# Mutating a nanobody against a Neisseria musculi thioesterase-like protein

The target was a thioesterase-like superfamily protein from Neisseria musculi. The nanobody's modelled site covered a helix near the C terminus, the loops flanking it and the end of a neighbouring strand.

Target sequence: MTRIPIRNYHLDGYGHVNNARYLEFFEEARWNFFGQHRLLPLPEGIILVVARIDIRYLSAAREGQTLAVDTRVRAASERRVMLEQTARCAENGRAAAQAAVTLASVCAESGAAADLPFEFAALLSRQLYRQPAAQACADNKTI

Starting nanobody (VHH): DVQLQASGGGSVQAGGSLRLSCVASQNISDIEVAGWYRQVPGSQRERVALIADILRLYAGSVEGRFTISRDNAKNSIYLQMNNLKPEDSAVYYCRALSSGSYWGQGTQVTVSS

A model of the two together, with the target as the first chain:
Amino acid sequence: MTRIPIRNYHLDGYGHVNNARYLEFFEEARWNFFGQHRLLPLPEGIILVVARIDIRYLSAAREGQTLAVDTRVRAASERRVMLEQTARCAENGRAAAQAAVTLASVCAESGAAADLPFEFAALLSRQLYRQPAAQACADNKTI
Amino acid sequence: DVQLQASGGGSVQAGGSLRLSCVASQNISDIEVAGWYRQVPGSQRERVALIADILRLYAGSVEGRFTISRDNAKNSIYLQMNNLKPEDSAVYYCRALSSGSYWGQGTQVTVSS
């Protein structure tokens, strides 16, 4: 869970959090999530890069509110990790934005697609088990 | 160290099925990740499937046709291969991660059209 206090420099001309800021908030939350669960660095010169973000803007957020950003591993495939990220207003519980994020596994030197490292699968499987929609929220929020 | 014994290869016609088995010499509960790889002569080994707890990953070319599983009571890891195609012909190797990464010997799968 990453908490982001909303400041005036986050706002657009309508007094709402600018749409582009959510991409930055979700990125900060991904870094915190990977650090907290010791998912980085990947072995064998492999990195995860964002290949796709599908974002929905659900409600406005304003100065003085705090966004709580939750990050969950929803699925994985041979060369991809699929995350779900939700930014919620801590004060009223309303979802401000939600994103489906696809990370691609690539060789850092060549940029070519690469299989998720064999050793990384152990770490990744622990996040899937610990974060079914109901159970993972309880465990991760108390840290 | 883990010793792995792979078996179950053979010859089959296209559309047929085979089940590969990989028996571990040590308690399989100490294995964090297991997988199956295949190699065609002149090529590098490619990963076909892996299993880590509830996570199962498959190469795109086999997804929907192959199923990886494990049976802790039998200390074994399986690859069920259905709807086999000639391009599935290869030597198949199992792999396990515990204190290190270990490989079984290969088992030949040959699919005739």

All structures and outcomes here came from computation, not from experiments. Numbering is sequential along each chain and follows no antibody scheme.

At the start, binder Val33, Leu50, Arg95 and Leu97 gathered around target Phe118 on the helix, while binder Leu55 lay farther along it. Binder Glu32 and Arg47 formed salt bridges with target Arg126 and Glu78, respectively. Each design was built on and compared with the baseline, meaning the best design so far.

## 1. p.Glu32Asp and p.Gly35Phe

In CDR1, Glu32 rested against target Ala122 and paired with target Arg126, while Gly35 grazed target Phe118. The design ranked far worse and gave no reliable pose. A shorter acid may have strained the salt bridge, or a ring may not have fitted where glycine had been, but the two effects were not separated.

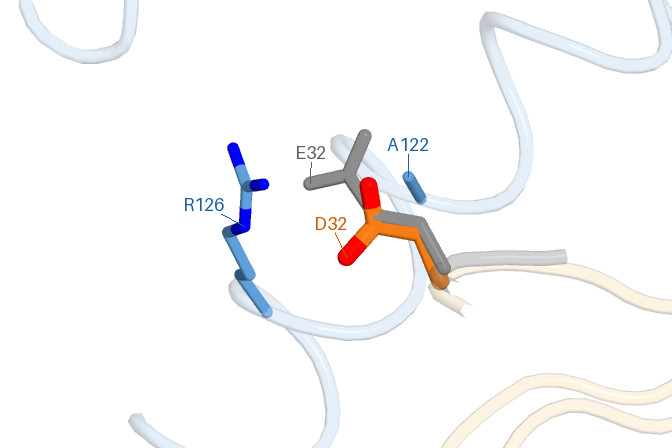
p.Glu32Asp laid onto the earlier pose, with the old side chain gray, the new one orange, and target Ala122 and Arg126 blue. Here and below, any dashes link polar atoms that lie close in one sampled model; the text counts only contacts that most of the models share.

## 2. p.Ala34Asp

Ala34 of CDR1 made only glancing contact with target Phe118. Predicted affinity fell sharply, and the complex could not be modelled with confidence. One plausible cause was the cost of stripping water from a carboxylate in a sheltered position.

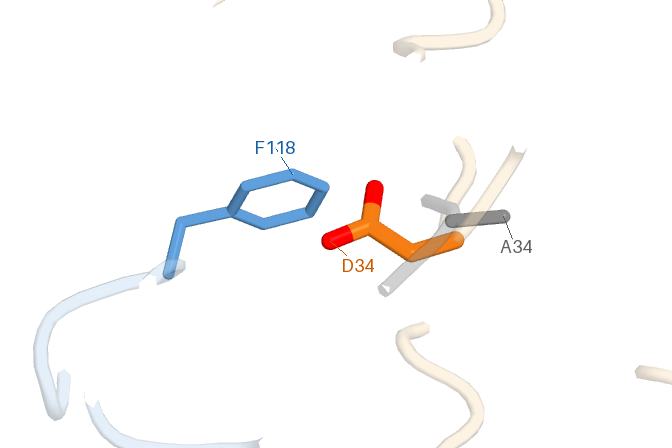
p.Ala34Asp laid onto the earlier pose beside target Phe118.

## 3. p.Ala34Leu and p.Tyr58Ile

Binder Ala34 brushed target Phe118, and Tyr58 of CDR2 brushed target Glu78. This pair was inferior by the score. Both replacements kept the same faint contacts, so the interface did not explain the loss.

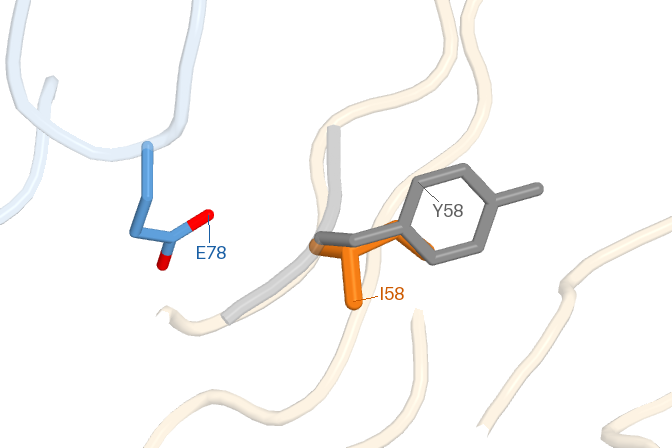
p.Tyr58Ile near target Glu78.

## 4. p.Ala34Met and p.Ile54Glu

Binder Ala34 sat at the edge of target Phe118, while Ile54 of CDR2 leaned on target Leu128 and Tyr129. Computed binding held about level, and the baseline stayed. Met34 scarcely reached target Phe118, and Glu54 retained contact with target Tyr129. Losing the packing on target Leu128 apparently cost little, unless the mutations offset each other.

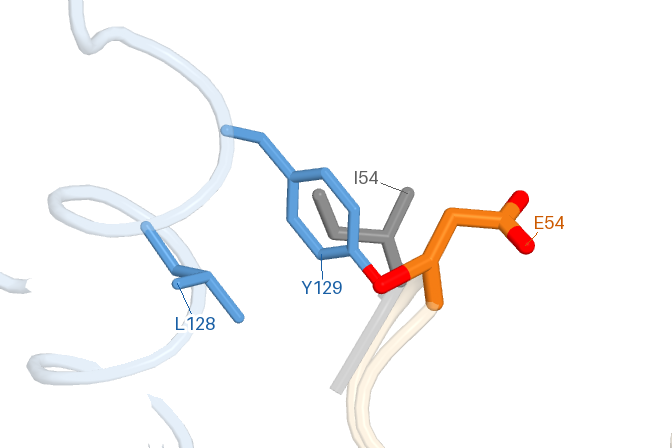
p.Ile54Glu with target Leu128 and Tyr129.

## 5. p.Leu55Val

Leu55 of CDR2 lay against Ala121 and Ser125 on the target helix. With this single mutation, computed binding went down steeply, and no dependable pose emerged. Valine is also hydrophobic, but it is shorter and branches nearer the backbone, which suggested that leucine's reach and shape mattered.

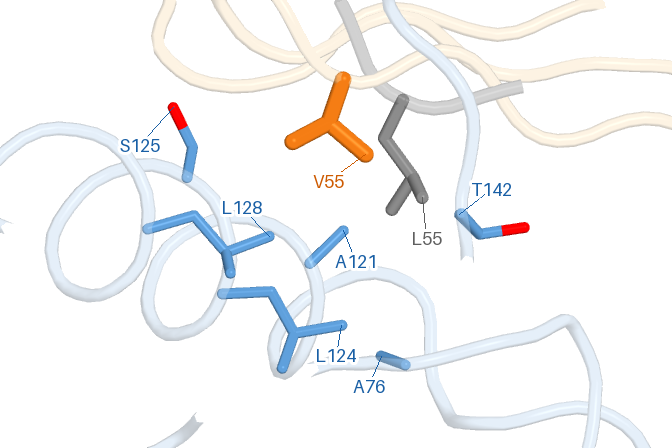
p.Leu55Val among target Ala76, Ala121, Ser125 and Leu128.

## 6. p.Ser101Asn

Ser101 of CDR3 had no consistent contact with the target. Predicted affinity rose, and this design became the baseline. Asn101 formed a hydrogen bond to target Glu119, probably because its longer side chain could deliver a donor to a carboxylate beyond serine's reach.

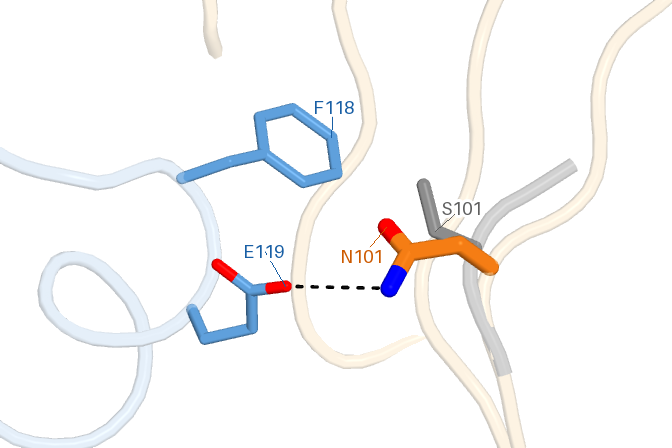
p.Ser101Asn beside target Phe118 and Glu119.

## 7. p.Val33Ala and p.Leu57Ile

Val33 of CDR1 touched target Phe118, Ala121 and Ala122, and Leu57 of CDR2 covered Ala76 and Ser77 on the target strand. The design ranked better, so both mutations were carried forward.

Ala33 kept target Phe118 and Ala122, while Ile57 added target Glu78 to the strand contacts. Elsewhere, binder Asp53 gained a salt bridge with target Arg130, and binder Glu32 and Ala52 lost their packing on target Ala122 and Ala121, respectively. The nanobody may have settled into a slightly different position, though neither mutation could be credited alone.

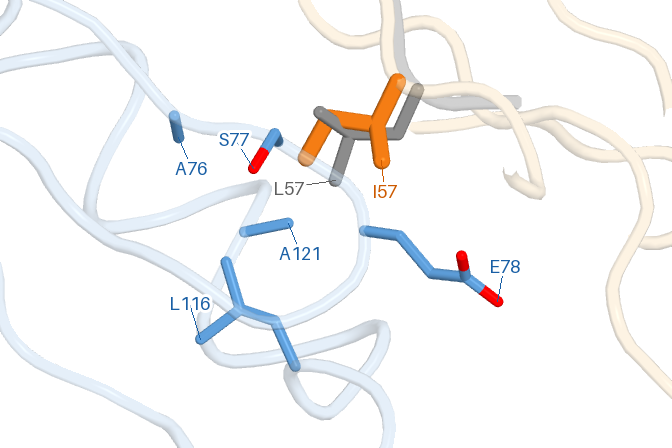
p.Leu57Ile with target Ala76, Ser77 and Glu78.

## 8. p.Ala59Tyr and p.Arg95Val

Ala59 of CDR2 hardly met target Glu78. Arg95 of CDR3 lay against target Phe118 and, in this baseline, formed a salt bridge with target Glu119. Computed binding went down.

Tyr59 contacted target Glu78, Asp115 and Phe118 and hydrogen-bonded to the backbone of target Leu116. Binder Arg47 lost its own bond to that backbone and paired with target Asp115. Target Phe118 gained binder Tyr37, lost binder Ala33 and still touched Val95, but the salt bridge to target Glu119 was gone. The lost interactions may have outweighed the added packing.

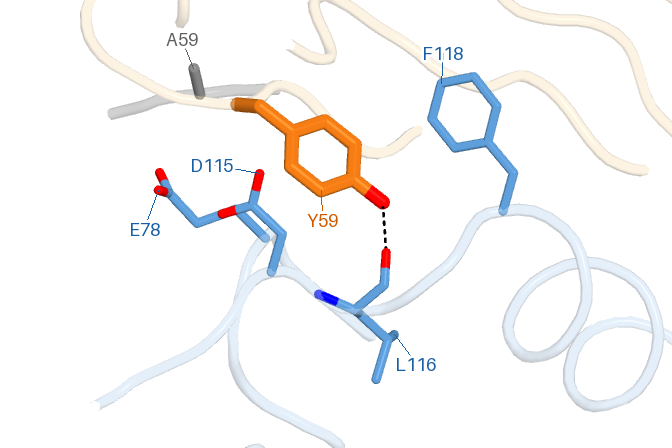
p.Ala59Tyr among target Glu78, Asp115, Leu116 and Phe118.

## 9. p.Leu50Phe and p.Ala59Met

In CDR2, Leu50 sat on target Phe118 and Ala121, and Ala59 skimmed target Glu78. The ranking was essentially unchanged, so neither mutation was kept. Phe50 extended its contacts to target Ala122, while Met59 remained peripheral. Position 50 seemed to have room for a larger hydrophobic residue, with no evident benefit.

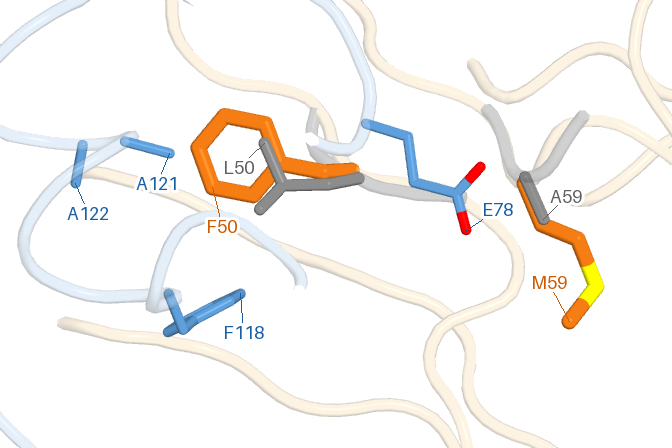
p.Leu50Phe and p.Ala59Met with target Glu78, Phe118, Ala121 and Ala122.

## 10. p.Leu55Ile and p.Arg56Asn

Binder Leu55 now spanned target Ala76, Ala121 and Ser125, and its neighbour Arg56 just reached target Ala76. The result was far inferior by the score. Ile55 exchanged target Ala121 for target Leu128, and Asn56 made no stable contact. Isoleucine shares valine's early branch, so a poor fit at position 55 was the likely cause, although the second mutation could have contributed.

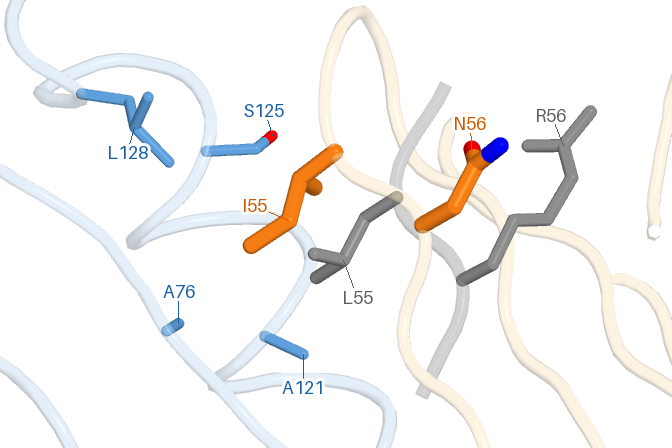
p.Leu55Ile and p.Arg56Asn with target Ala76, Ala121, Ser125 and Leu128.

## 11. p.Ile54Glu and p.Arg56Ile

Binder Ile54 now rested on target Leu128 and Arg130, while Arg56 lightly touched target Ala76. This design was superior by the score and became the baseline.

Glu54 lay along target Arg130 and formed a salt bridge with it, while binder Asp53 lost its own. Ile56 had no lasting target contact. The same glutamate had brought no gain in design 4, where it did not pair with target Arg130, so its value may have depended on the intervening mutations. Replacing the positive charge at binder position 56 might also have helped.

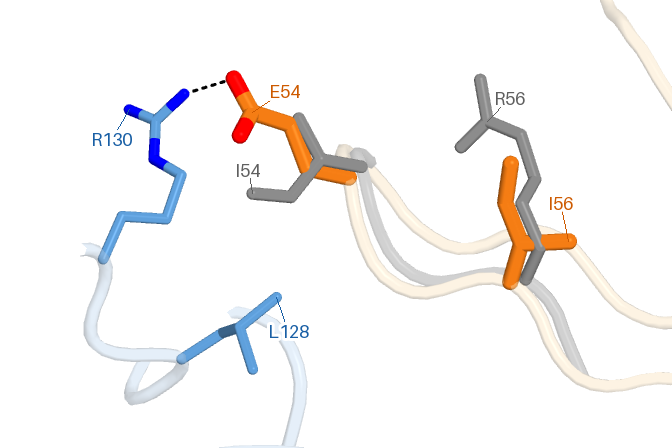
p.Ile54Glu and p.Arg56Ile with target Leu128 and Arg130.

## 12. p.Glu54Asp

Binder Glu54 met target Arg130 through both packing and a salt bridge. Predicted affinity hardly moved, and glutamate stayed. Asp54 kept the bridge without the packing, suggesting that charge mattered more than length here.

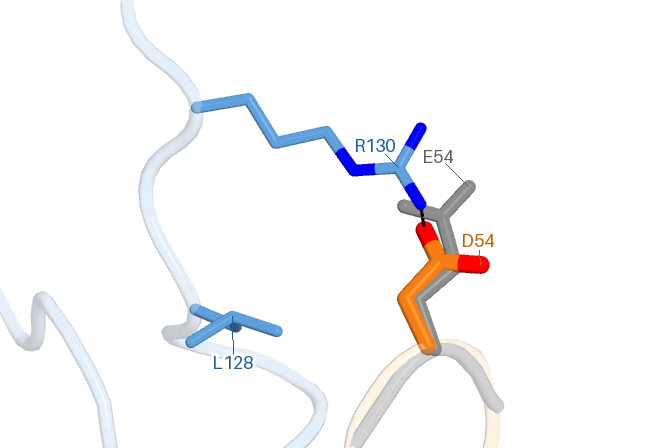
p.Glu54Asp beside target Leu128 and Arg130.

## 13. p.Ala34Met and p.Glu54Asp

Binder Ala34 grazed target Phe118, and Glu54 was paired with target Arg130. The design ranked about level with the baseline and was not adopted. Asp54 both bridged to and lay against target Arg130, while Met34 stayed marginal. Methionine again appeared to be tolerated without adding anything.

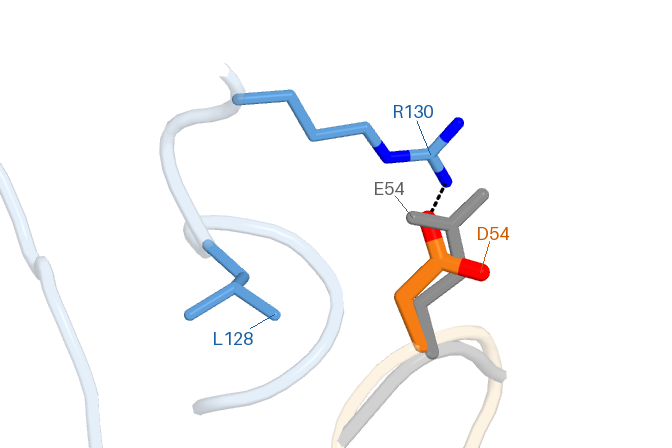
p.Glu54Asp in the double mutant, with target Leu128 and Arg130.

## 14. p.Leu55Asp and p.Tyr58His

Binder Leu55 nestled among target Ala76, Ala121 and Ser125, whereas Tyr58 only skirted target Glu78. Predicted affinity fell a long way, leaving no trustworthy pose. A short, charged residue on this largely nonpolar patch was the likeliest problem. However, Tyr58 had also been replaced in the inferior design 3, so its loss could have mattered too.

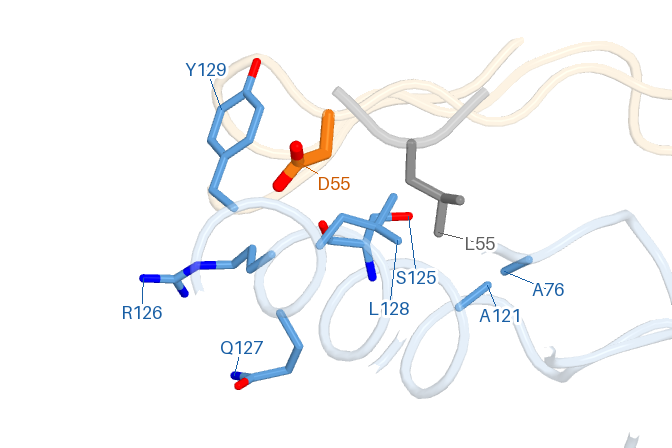
p.Leu55Asp among target Ala76, Ala121, Ser125 and nearby residues.

## 15. p.Glu32Tyr and p.Ala59Asn

Binder Glu32 held a salt bridge with target Arg126, and Ala59 was at the fringe of target Glu78. Computed binding stayed about the same, and the baseline was retained. Tyr32 only brushed target Arg126, while Asn59 hydrogen-bonded to target Glu78. Either the new bond offset the lost bridge, or neither contributed much.

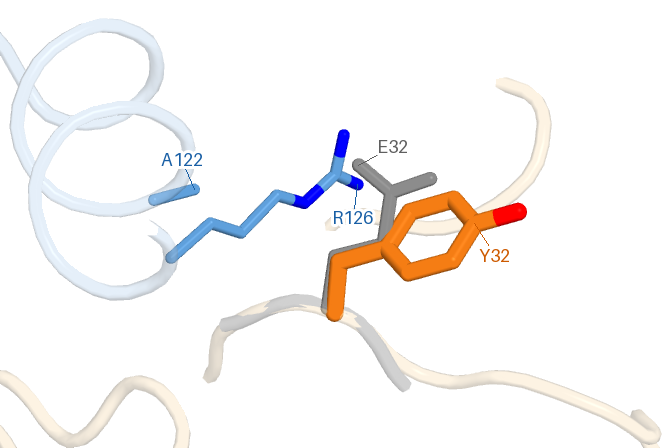
p.Glu32Tyr with target Ala122 and Arg126.

## 16. p.Ala33Tyr

Binder Ala33 sat against Phe118 and Ala122 on the target helix. The design ranked far worse and could not be placed confidently on the target. Alanine and valine had both fitted here, so the tyrosine ring was probably too bulky.

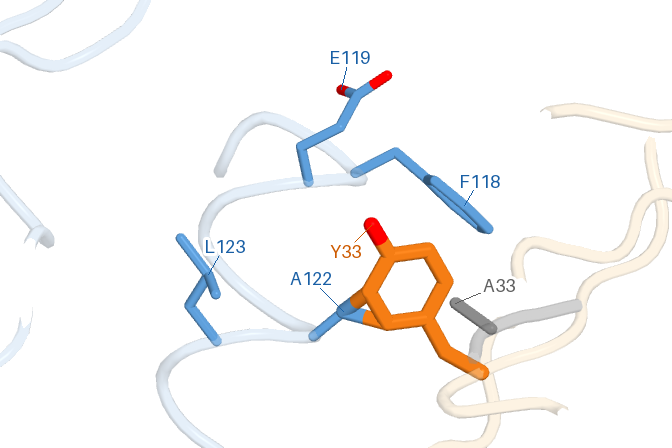
p.Ala33Tyr among target Phe118, Glu119, Ala122 and Leu123.

## The best design and what the target favors

Design 11 was the overall best and ranked far better than the start, with a confidently predicted interface. It carried p.Val33Ala, p.Ile54Glu, p.Arg56Ile, p.Leu57Ile and p.Ser101Asn.

Final sequence: DVQLQASGGGSVQAGGSLRLSCVASQNISDIEAAGWYRQVPGSQRERVALIADELIIYAGSVEGRFTISRDNAKNSIYLQMNNLKPEDSAVYYCRALSSGNYWGQGTQVTVSS

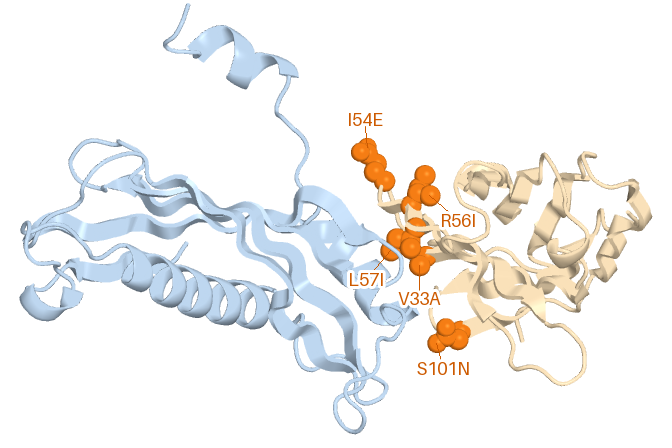
The final complex, with the target pale blue, the binder pale orange and side chains that differ from the start as orange spheres.

The predictions favored a closely fitted nonpolar centre. Binder Ala33, Leu50, Leu97 and the side chain of Arg95 surrounded target Phe118, while binder Ile57 covered the end of the strand. Binder Leu55 linked strand and helix and looked especially demanding, since every design that replaced it ranked far worse.

Around that centre, the predictions favored complementary polar groups: an acid of either length at binder position 54 for target Arg130, and binder Arg95 and Asn101 for target Glu119. In the framework, Arg47 hydrogen-bonded to the backbone of target Leu116, and the Gly60 backbone to target Glu78. The bridge from binder Glu32 to target Arg126 appeared more negotiable.

On the binder, the predictions argued against a large ring at position 33, aspartate at 34, and early branching or charge at 55. Replacing Gly35, Tyr58 or Arg95 also looked risky, although that evidence came only from paired mutations. Extra contacts from positions 50 and 59 brought no net gain in the combinations tried, so the favored approach was to preserve the central fit and match the charged residues around it.